# Refining a nanobody against a nucleotidyltransferase domain

The target was a polymerase beta nucleotidyltransferase domain-containing protein from Candidatus Atribacteria bacterium RBG_16_35_8, and the binder was a nanobody.

Target sequence: MKATAVYKKREEEILDKIVSLLKEDIKPNRILLFGSRAVGKYNPGSDFDIAVDGKKIDVRRMRELKEKLEEVLGLHKVDIIFLESVDKEFENIILRRGKILYERCT

Starting nanobody: QVQLVESGGGLVQAGGSLRLSCAASGYTYSIYFYGWFRQAPGKEREGVAAMLTVSGTTLYADSVKGRFTISRDKGKNTVYLQMDSLKPEDTATYYCAAVSLDSGGPQYDHWGQGTQVTVSS

Here is the predicted structure of the unmutated complex.
């Protein structure tokens, strides 16, 4: 029980930092958490699956962004996908089952 | 630079199973998303299943959830689609596709040639 609360607080701290970096570098409309962490079927070592509603960045910028994220993530890894890069069916599934971490007020 | 080759299609009776394979070759290190798509005559191509390469997270179209399973061989660059409880409406050409970091576009950059799946009633 104490361990669960510690893991959840650390998760929230990591997610806040991820959101801050993505907002700065990508300026997205929305950022969502999906995958096992979004549905509560994860272990403390699970990676972060992040979906971005925003313009896809090029490979050089993505590598730079991931370097910044490594400083935040410790041993965790992140998958970042852009919703515009997946077909409509998968986009709909992510939007339905994902957890919104950030949404621009427009 | 990346080549995808599908195999495993064929004719099967309704209720049957098939396993599709997608062998990836070339510069596959940068691939972060694999997808299976299908297209029946006169219809638009639709997504069926997808997998993220780092986490292994899977996504399924509602029409196939519980019947199809996407998986990947960790030692090889091969992605599979196990199709169980097949229905005539699953009849289509099935395509493997991938998204890589090297692509400049918003869509899947690499596509296979397709493999035909025909489900008879």
């Amino acid at each position: 029980m104490k361990a669960t609360a510690v893991y959840k607080k650390r998760e929230e701290e990591i997610l806040d930092k991820i959101v801050s970096l993505l907002k700065e570098d990508i300026k997205p409309n929305r950022i969502l958490l999906f995958g096992s962490r979004a549905v509560g079927k994860y272990n403390p070592g699970s990676d972060f699956d992040i979906a971005v509603d925003g313009k896809k960045i090029d490979v050089r910028r993505m590598r730079e962004l991931k370097e910044k994220l490594e400083e935040v993530l410790g041993l965790h890894k992140v998958d970042i996908i852009f919703l515009e890069s997946v077909d409509k069916e998968f986009e709909n599934i992510i939007l339905r089952r994902g957890k919104i971490l950030y949404e621009r007020c427009t | 630079q990346v080549q995808l080759v599908e195999s495993g299609g064929g004719l099967v009776q309704a209720g049957g199973s098939l396993r599709l394979s997608c062998a990836a070759s070339g510069y596959t290190y940068s691939i972060y998303f694999y997808g299976w798509f299908r297209q029946a005559p006169g219809k638009e191509r639709e997504g069926v299943a997808a997998m993220l390469t780092v986490s292994g997270t899977t996504l399924y179209a509602d029409s196939v959830k519980g019947r199809f399973t996407i998986s990947r061989d960790k030692g090889k660059n091969t992605v599979y689609l196990q199709m169980d409880s097949l229905k005539p409406e699953d009849t289509a050409t099935y395509y493997c596709a991938a998204v890589s970091l090297d692509s400049g576009g918003p869509q899947y950059d690499h596509w296979g040639q397709g493999t035909q799946v025909t489900v008879s009633s």

Numbering runs sequentially along each chain, not by an antibody scheme. Every effect described here rests on a model of the interface, so structures and outcomes alike were computed, not measured.

The site combined a polar patch (target Asp47, Asp49, Lys77 and Asp79) with hydrophobic side chains (target Phe34, Ile81, Val86, Phe90 and Ile94). The binder's CDR2 reached both, while CDR1 lay against target Ile81 and Val86, and CDR3 near target Lys56 and Ser85.

Each trial swapped residues in the parent, the best design so far. Swapped residues belong to the binder, and their contact partners to the target.

## Trial 1

Tyr32 to Asp in CDR1 came with Ala50 to Leu in CDR2 and Leu101 to Trp in CDR3. Tyr32 had grazed Ile80 and Ser85, Ala50 had rested on Phe90, and Leu101 had brushed Val59 and Met62.

According to the model, these swaps likely enhanced binding, and the variant became the parent. Trp101 packed against Met62, Ile80 and Phe82, Leu50 stayed on Phe90, and Asp32 skimmed Asp79. The broad indole plausibly covered more hydrophobic surface, though its contribution was not isolated.

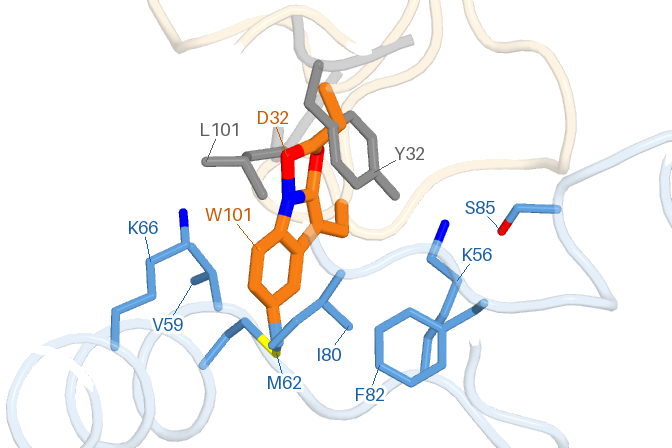
Leu101 to Trp and Tyr32 to Asp near target Met62, Ile80 and Phe82, with old side chains gray, new ones orange and target residues blue. In every panel, a dashed line is a polar contact in that particular model; the text goes by what most predictions agree on, which may be fewer bonds.

## Trial 2

The swaps were Phe33 to Tyr in CDR1 and Asp102 to Ser in CDR3. Phe33 had packed against Ile81 and Val86, and Asp102 had formed a salt bridge with Lys66.

The pair was predicted to roughly preserve affinity, so the parent stayed. Tyr33 lost Ile81 but kept Val86 and hydrogen-bonded to the Ser85 backbone. Ser102 gave up the salt bridge, which was apparently dispensable or compensated.

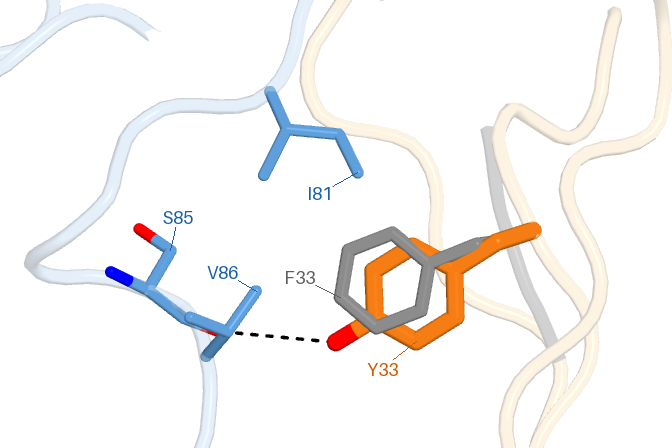
Phe33 to Tyr beside target Ile81, Ser85 and Val86.

## Trial 3

Phe33 to Met replaced the ring on Ile81 and Val86, while Leu52 to Tyr changed a CDR2 residue lying against Phe34 and Asp79.

With both in place, the binder was expected to bind far more loosely, and the variant was dropped. The model could not place it reliably, leaving no contacts to explain the result.

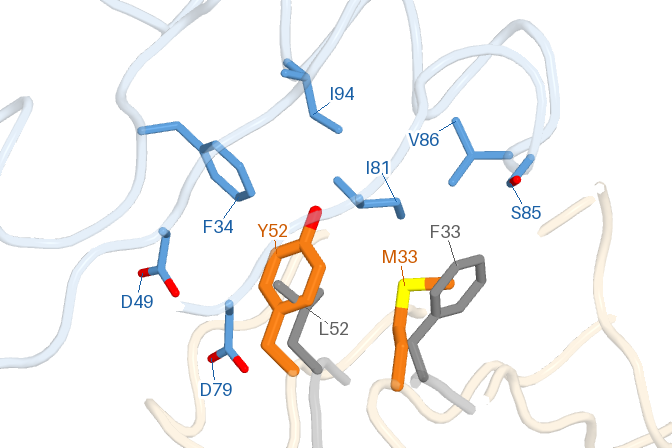
Leu52 to Tyr and Phe33 to Met, with target Phe34, Asp79, Ile81 and Val86.

## Trial 4

Phe33 to Arg was paired with Thr57 to Ser in CDR2. Phe33 had covered Ile81 and Val86, and Thr57 had both touched and hydrogen-bonded to Asp49.

The model indicated that this likely diminished binding, and the parent was retained. Ser57 kept its hydrogen bond. Arg33 bonded to Ser85 but left both hydrophobic partners, probably a poor exchange for the ring's packing.

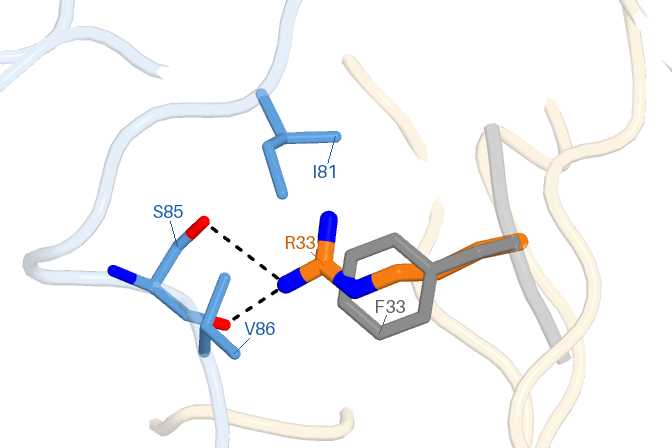
Phe33 to Arg among target Ile81, Ser85 and Val86.

## Trial 5

CDR3 received Asp102 to Glu and Tyr108 to Ser. Asp102 had paired with Lys66, while Tyr108 had contacted Val86 and Asp87, hydrogen-bonding to the latter's backbone.

Predicted affinity stayed close to the parent's, and neither swap was kept. Glu102 leaned against Arg63, and Ser108 made no lasting contact. Either Tyr108 contributed little or changes elsewhere offset its loss.

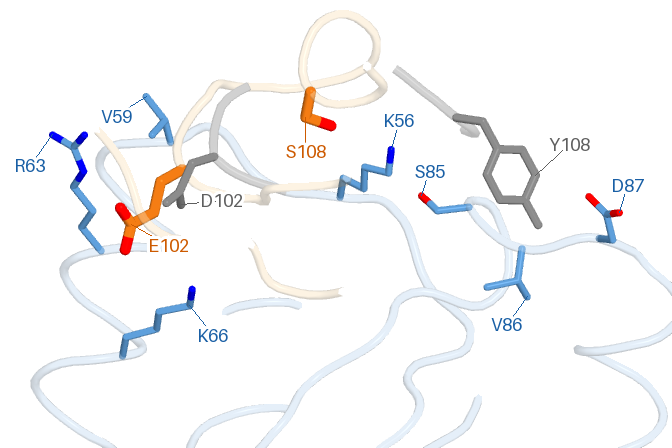
Asp102 to Glu and Tyr108 to Ser, with target Arg63, Lys66, Val86 and Asp87.

## Trial 6

Asp32 to Asn accompanied Asp102 to Glu. Asp32 had lightly touched Asp79, and Asp102 had bridged to Lys66.

So changed, the binder was predicted to bind more tightly, and it became the parent. Asn32 brushed Asp79, Ile80 and Ile81, while Glu102 packed against Val59 and formed a salt bridge with Arg63. Removing a negative charge near Asp79 may have helped, as may glutamate's longer reach.

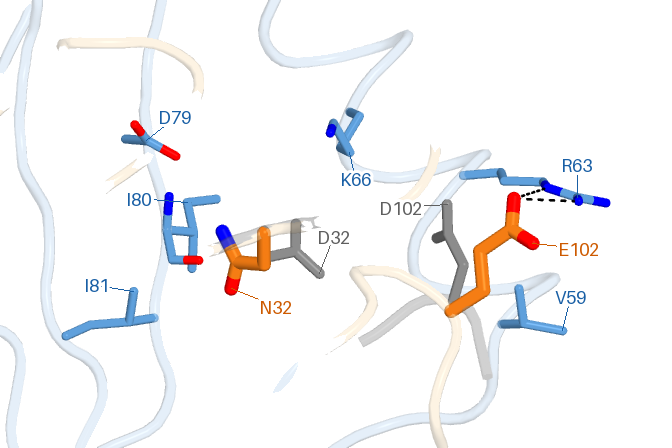
Asp102 to Glu and Asp32 to Asn, with target Val59, Arg63, Lys66 and Asp79.

## Trial 7

Phe33 to Val was combined with Thr53 to Ser in CDR2. Phe33 had spanned Ile81, Ser85 and Val86, whereas Thr53 had only skimmed Asp79.

In the model, the pair likely weakened binding, so it was discarded. Ser53 remained marginal, and Val33 reached only Ile81. Valine was hydrophobic but probably too small to cover this patch.

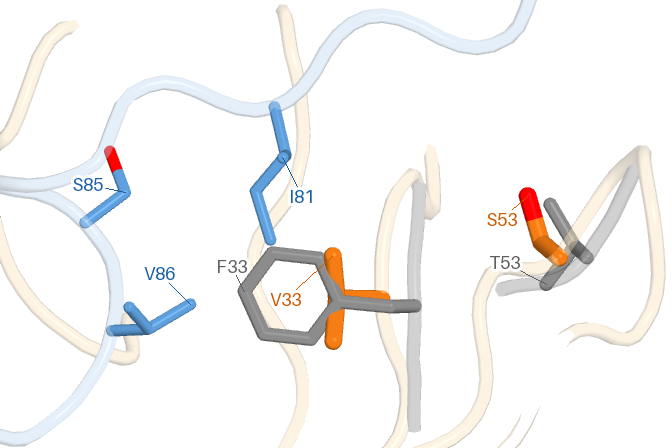
Phe33 to Val and Thr53 to Ser, with target Ile81, Ser85 and Val86.

## Trial 8

Val99 to Pro and Ser100 to Arg changed the start of CDR3, where the old residues had grazed Ser85 and Lys56, respectively.

These swaps were predicted to reduce affinity, and the parent stood. Neither new residue held a contact, and binder Phe33 and Glu102 lost Val86 and Val59, respectively. Proline may have reshaped the loop, or arginine may have been repelled by Lys56.

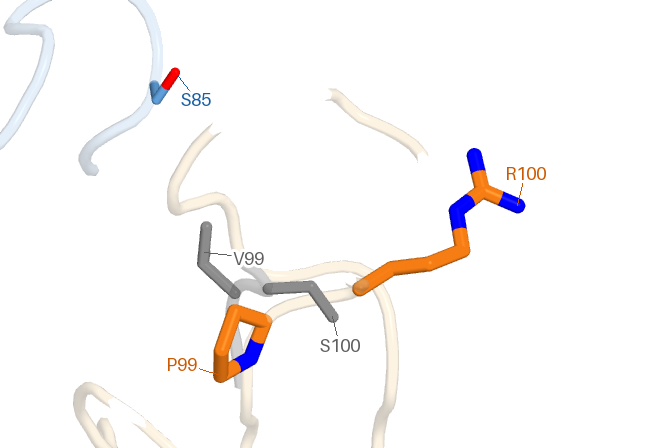
Val99 to Pro and Ser100 to Arg near target Ser85.

## Trial 9

This trial joined Phe33 to Arg, Trp101 to Leu and Glu102 to Asp. Phe33 had covered Ile81, Ser85 and Val86; Trp101 had met Met62, Lys66 and Ile80; Glu102 had engaged Val59 and Arg63.

Carrying all three, the binder was expected to bind much more loosely and was set aside. Asp102 kept the Arg63 salt bridge, but Arg33 only bonded to the Ser85 backbone and Leu101 scarcely reached Lys66. Losing two aromatic contacts at once was the likely cost.

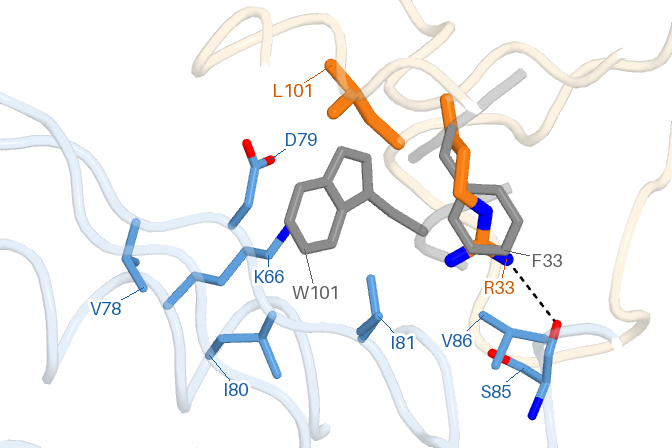
Phe33 to Arg and Trp101 to Leu, with target Lys66, Ile80, Ile81 and Ser85.

## Trial 10

The CDR3 swaps were Ser103 to Gly and Tyr108 to Phe. Ser103 had made a backbone hydrogen bond with Lys56, and Tyr108 had brushed Ser85, Val86, Asp87 and Phe90.

The model suggested that binding likely diminished, so both were rejected. Neither replacement maintained a contact. Because a variant with Ser108 had been tolerated, a loop loosened by Gly103 seemed the likelier cause.

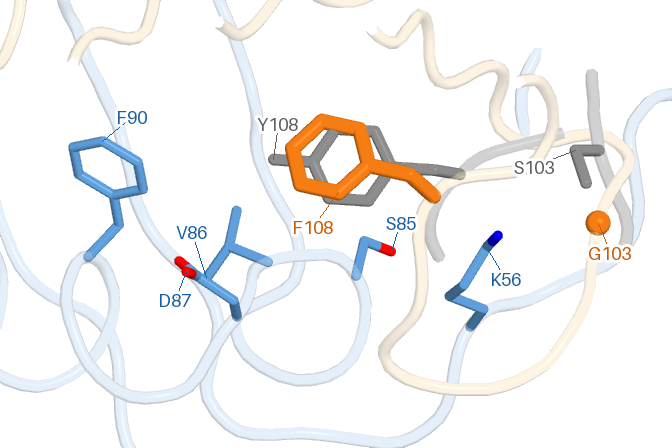
Tyr108 to Phe and Ser103 to Gly, with target Lys56, Val86 and Asp87.

## Trial 11

Phe33 to Arg came with Trp101 to Tyr and Glu102 to Val. The old residues had engaged the Ile81 patch, the Met62 patch, and Val59 and Arg63, respectively.

The combination was predicted to lower affinity and was not kept. Tyr101 packed against Val59, Met62 and Lys66, also hydrogen-bonding to Lys66. However, Val102 lost the salt bridge and Arg33 again traded packing for bonds to Ser85, either of which could explain the decline.

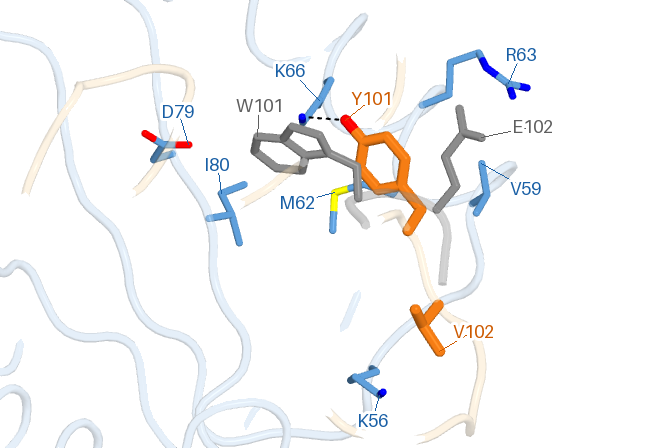
Trp101 to Tyr and Glu102 to Val, with target Val59, Met62, Arg63 and Lys66.

## Trial 12

The swaps were Leu50 to Ile, Leu59 to Trp and Glu102 to Gln. Both CDR2 leucines had rested on Phe90, with Leu59 also touching Ile94, and Glu102 had met Val59 and Arg63.

With these changes, modelled binding became far looser, and the parent remained. No dependable binding arrangement emerged. Tryptophan might have crowded the helix bearing Phe90, but no contacts were available to test that idea.

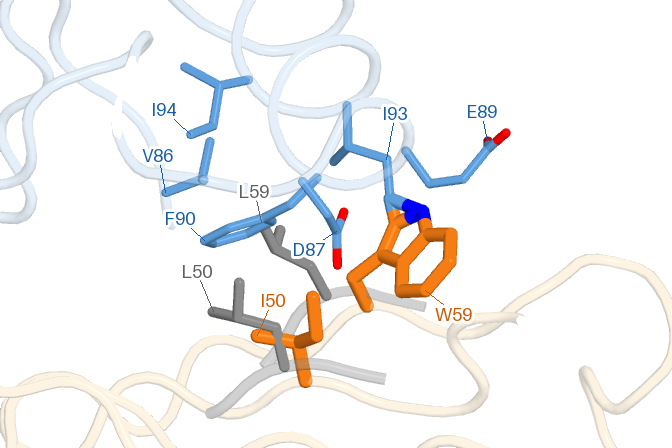
Leu59 to Trp and Leu50 to Ile, with target Phe90, Ile93 and Ile94.

## Trial 13

Asn32 to Tyr and Leu50 to Ala restored two starting residues. Asn32 had skimmed Asp79, Ile80 and Ile81, and Leu50 had packed against Phe90.

By the model's account, this likely weakened binding, so neither was kept. Ala50 still touched Phe90. Tyr32 settled on Ile81 while binder Phe33 lost Ile81 and Ser85, suggesting that the neighboring rings competed, though the smaller alanine may also have mattered.

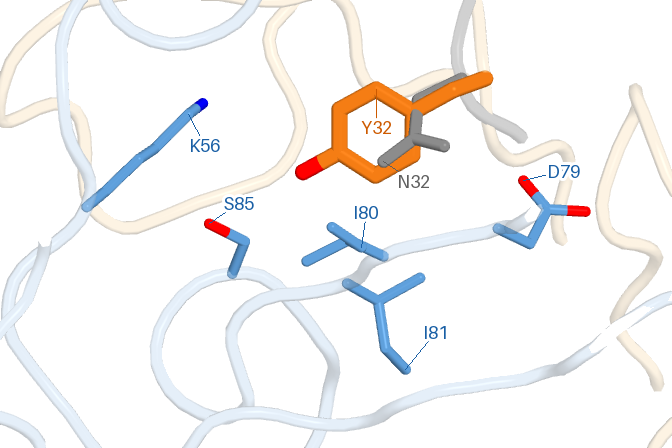
Asn32 to Tyr near target Asp79, Ile80, Ile81 and Ser85.

## Trial 14

Thr57 to Ser joined Trp101 to Tyr and Glu102 to Asp. Thr57 had bonded to Asp49, Trp101 had met Met62, Lys66 and Ile80, and Glu102 had engaged Val59 and Arg63.

The trio was predicted to leave affinity about the same, and the parent stayed. Ser57 kept its bond, Tyr101 packed against and bonded to Lys66, and Asp102 merely grazed Val59. A different aromatic apparently sufficed at 101, even without the neighboring salt bridge.

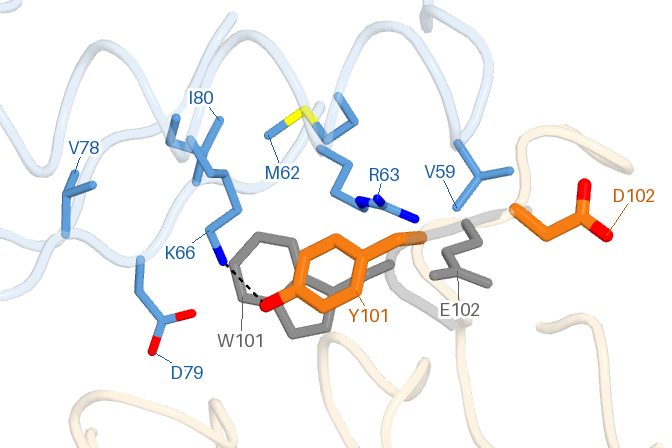
Trp101 to Tyr and Glu102 to Asp, with target Val59, Met62, Arg63 and Lys66.

## Trial 15

Thr57 to Ser was paired with Gln107 to Glu in CDR3. Thr57 had touched and bonded to Asp49, and Gln107 had brushed Glu84 and Ser85.

With both present, the binder was expected to bind much as before, so the parent was unchanged. Glu107 made no persistent contact. Ser57 again held Asp49, suggesting that the hydroxyl mattered more than threonine's methyl group.

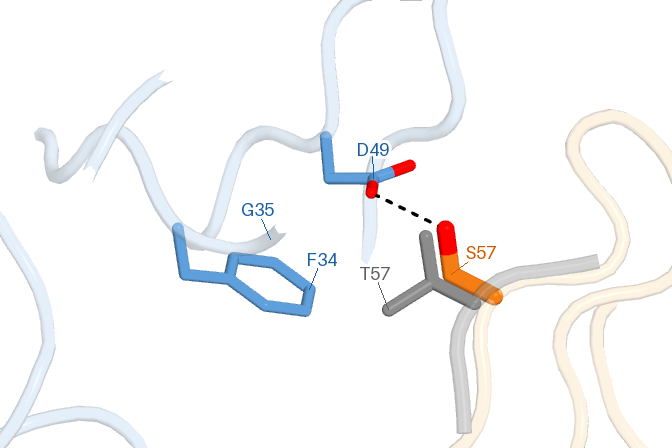
Thr57 to Ser beside target Phe34, Gly35 and Asp49.

## Trial 16

CDR2 received Leu50 to Ile and Val54 to Ile. Leu50 had rested on Phe90, while Val54 had packed against Lys77 and Asp79 and made a backbone hydrogen bond with Asp79.

The model indicated that these swaps likely enhanced binding, and both were kept. The isoleucines retained the same partners, while binder Ser100 gained a backbone bond with Lys56 and binder Gln107 engaged Val86. A subtly better fit was plausible, but the contacts did not show which swap helped.

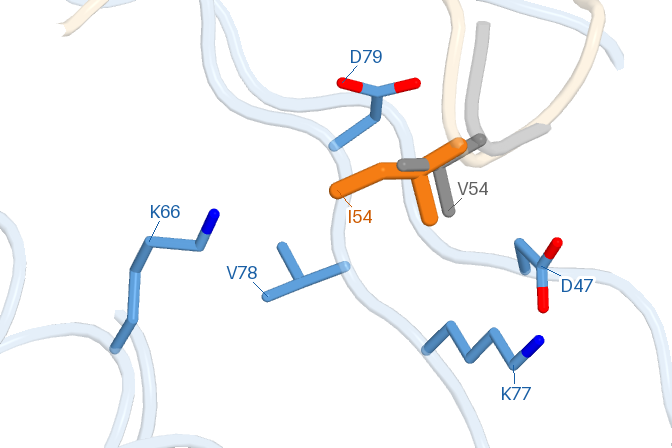
Val54 to Ile, with target Asp47, Lys77 and Asp79.

## What the target favored

The best design came from trial 16 and carried Asn32, Ile50, Ile54, Trp101 and Glu102. It was predicted to bind far better than the starting nanobody, although its modelled interface was only moderately certain.

Final nanobody: QVQLVESGGGLVQAGGSLRLSCAASGYTYSINFYGWFRQAPGKEREGVAIMLTISGTTLYADSVKGRFTISRDKGKNTVYLQMDSLKPEDTATYYCAAVSWESGGPQYDHWGQGTQVTVSS

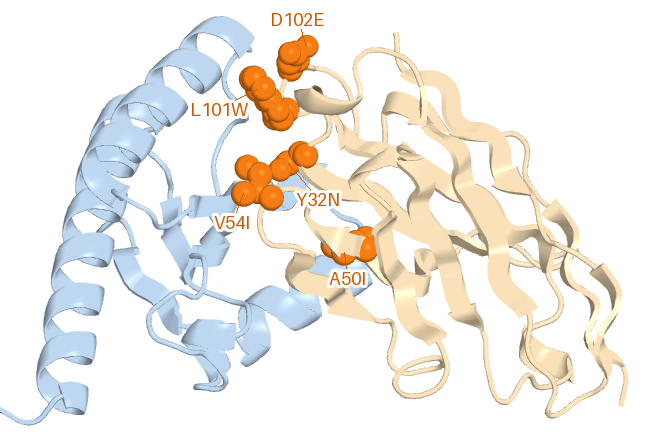
The final complex, with the target pale blue, the binder pale orange and side chains that differ from the start as orange spheres.

The predictions favored aromatic rings at two binder positions: Phe or Tyr at 33, over target Val86, and Trp or Tyr at 101, near target Met62 and Lys66. They also favored aliphatic side chains at binder 50 and 54, against target Phe90 and Lys77, and a small hydroxyl residue at 57 for target Asp49. Binder Ser55, bonded to target Asp49 and Asp79, was never varied. Neutral Asn32 and Glu102 succeeded together, though no particular salt bridge appeared essential.

The predictions argued against nonaromatic residues at binder 33, especially alongside loss of the ring at 101. Variants with large aromatics replacing binder Leu52 or Leu59 fared very poorly, and those with Pro99 and Arg100, or Gly103, also lost ground. Because swaps always came in groups, each of these preferences remains an inference.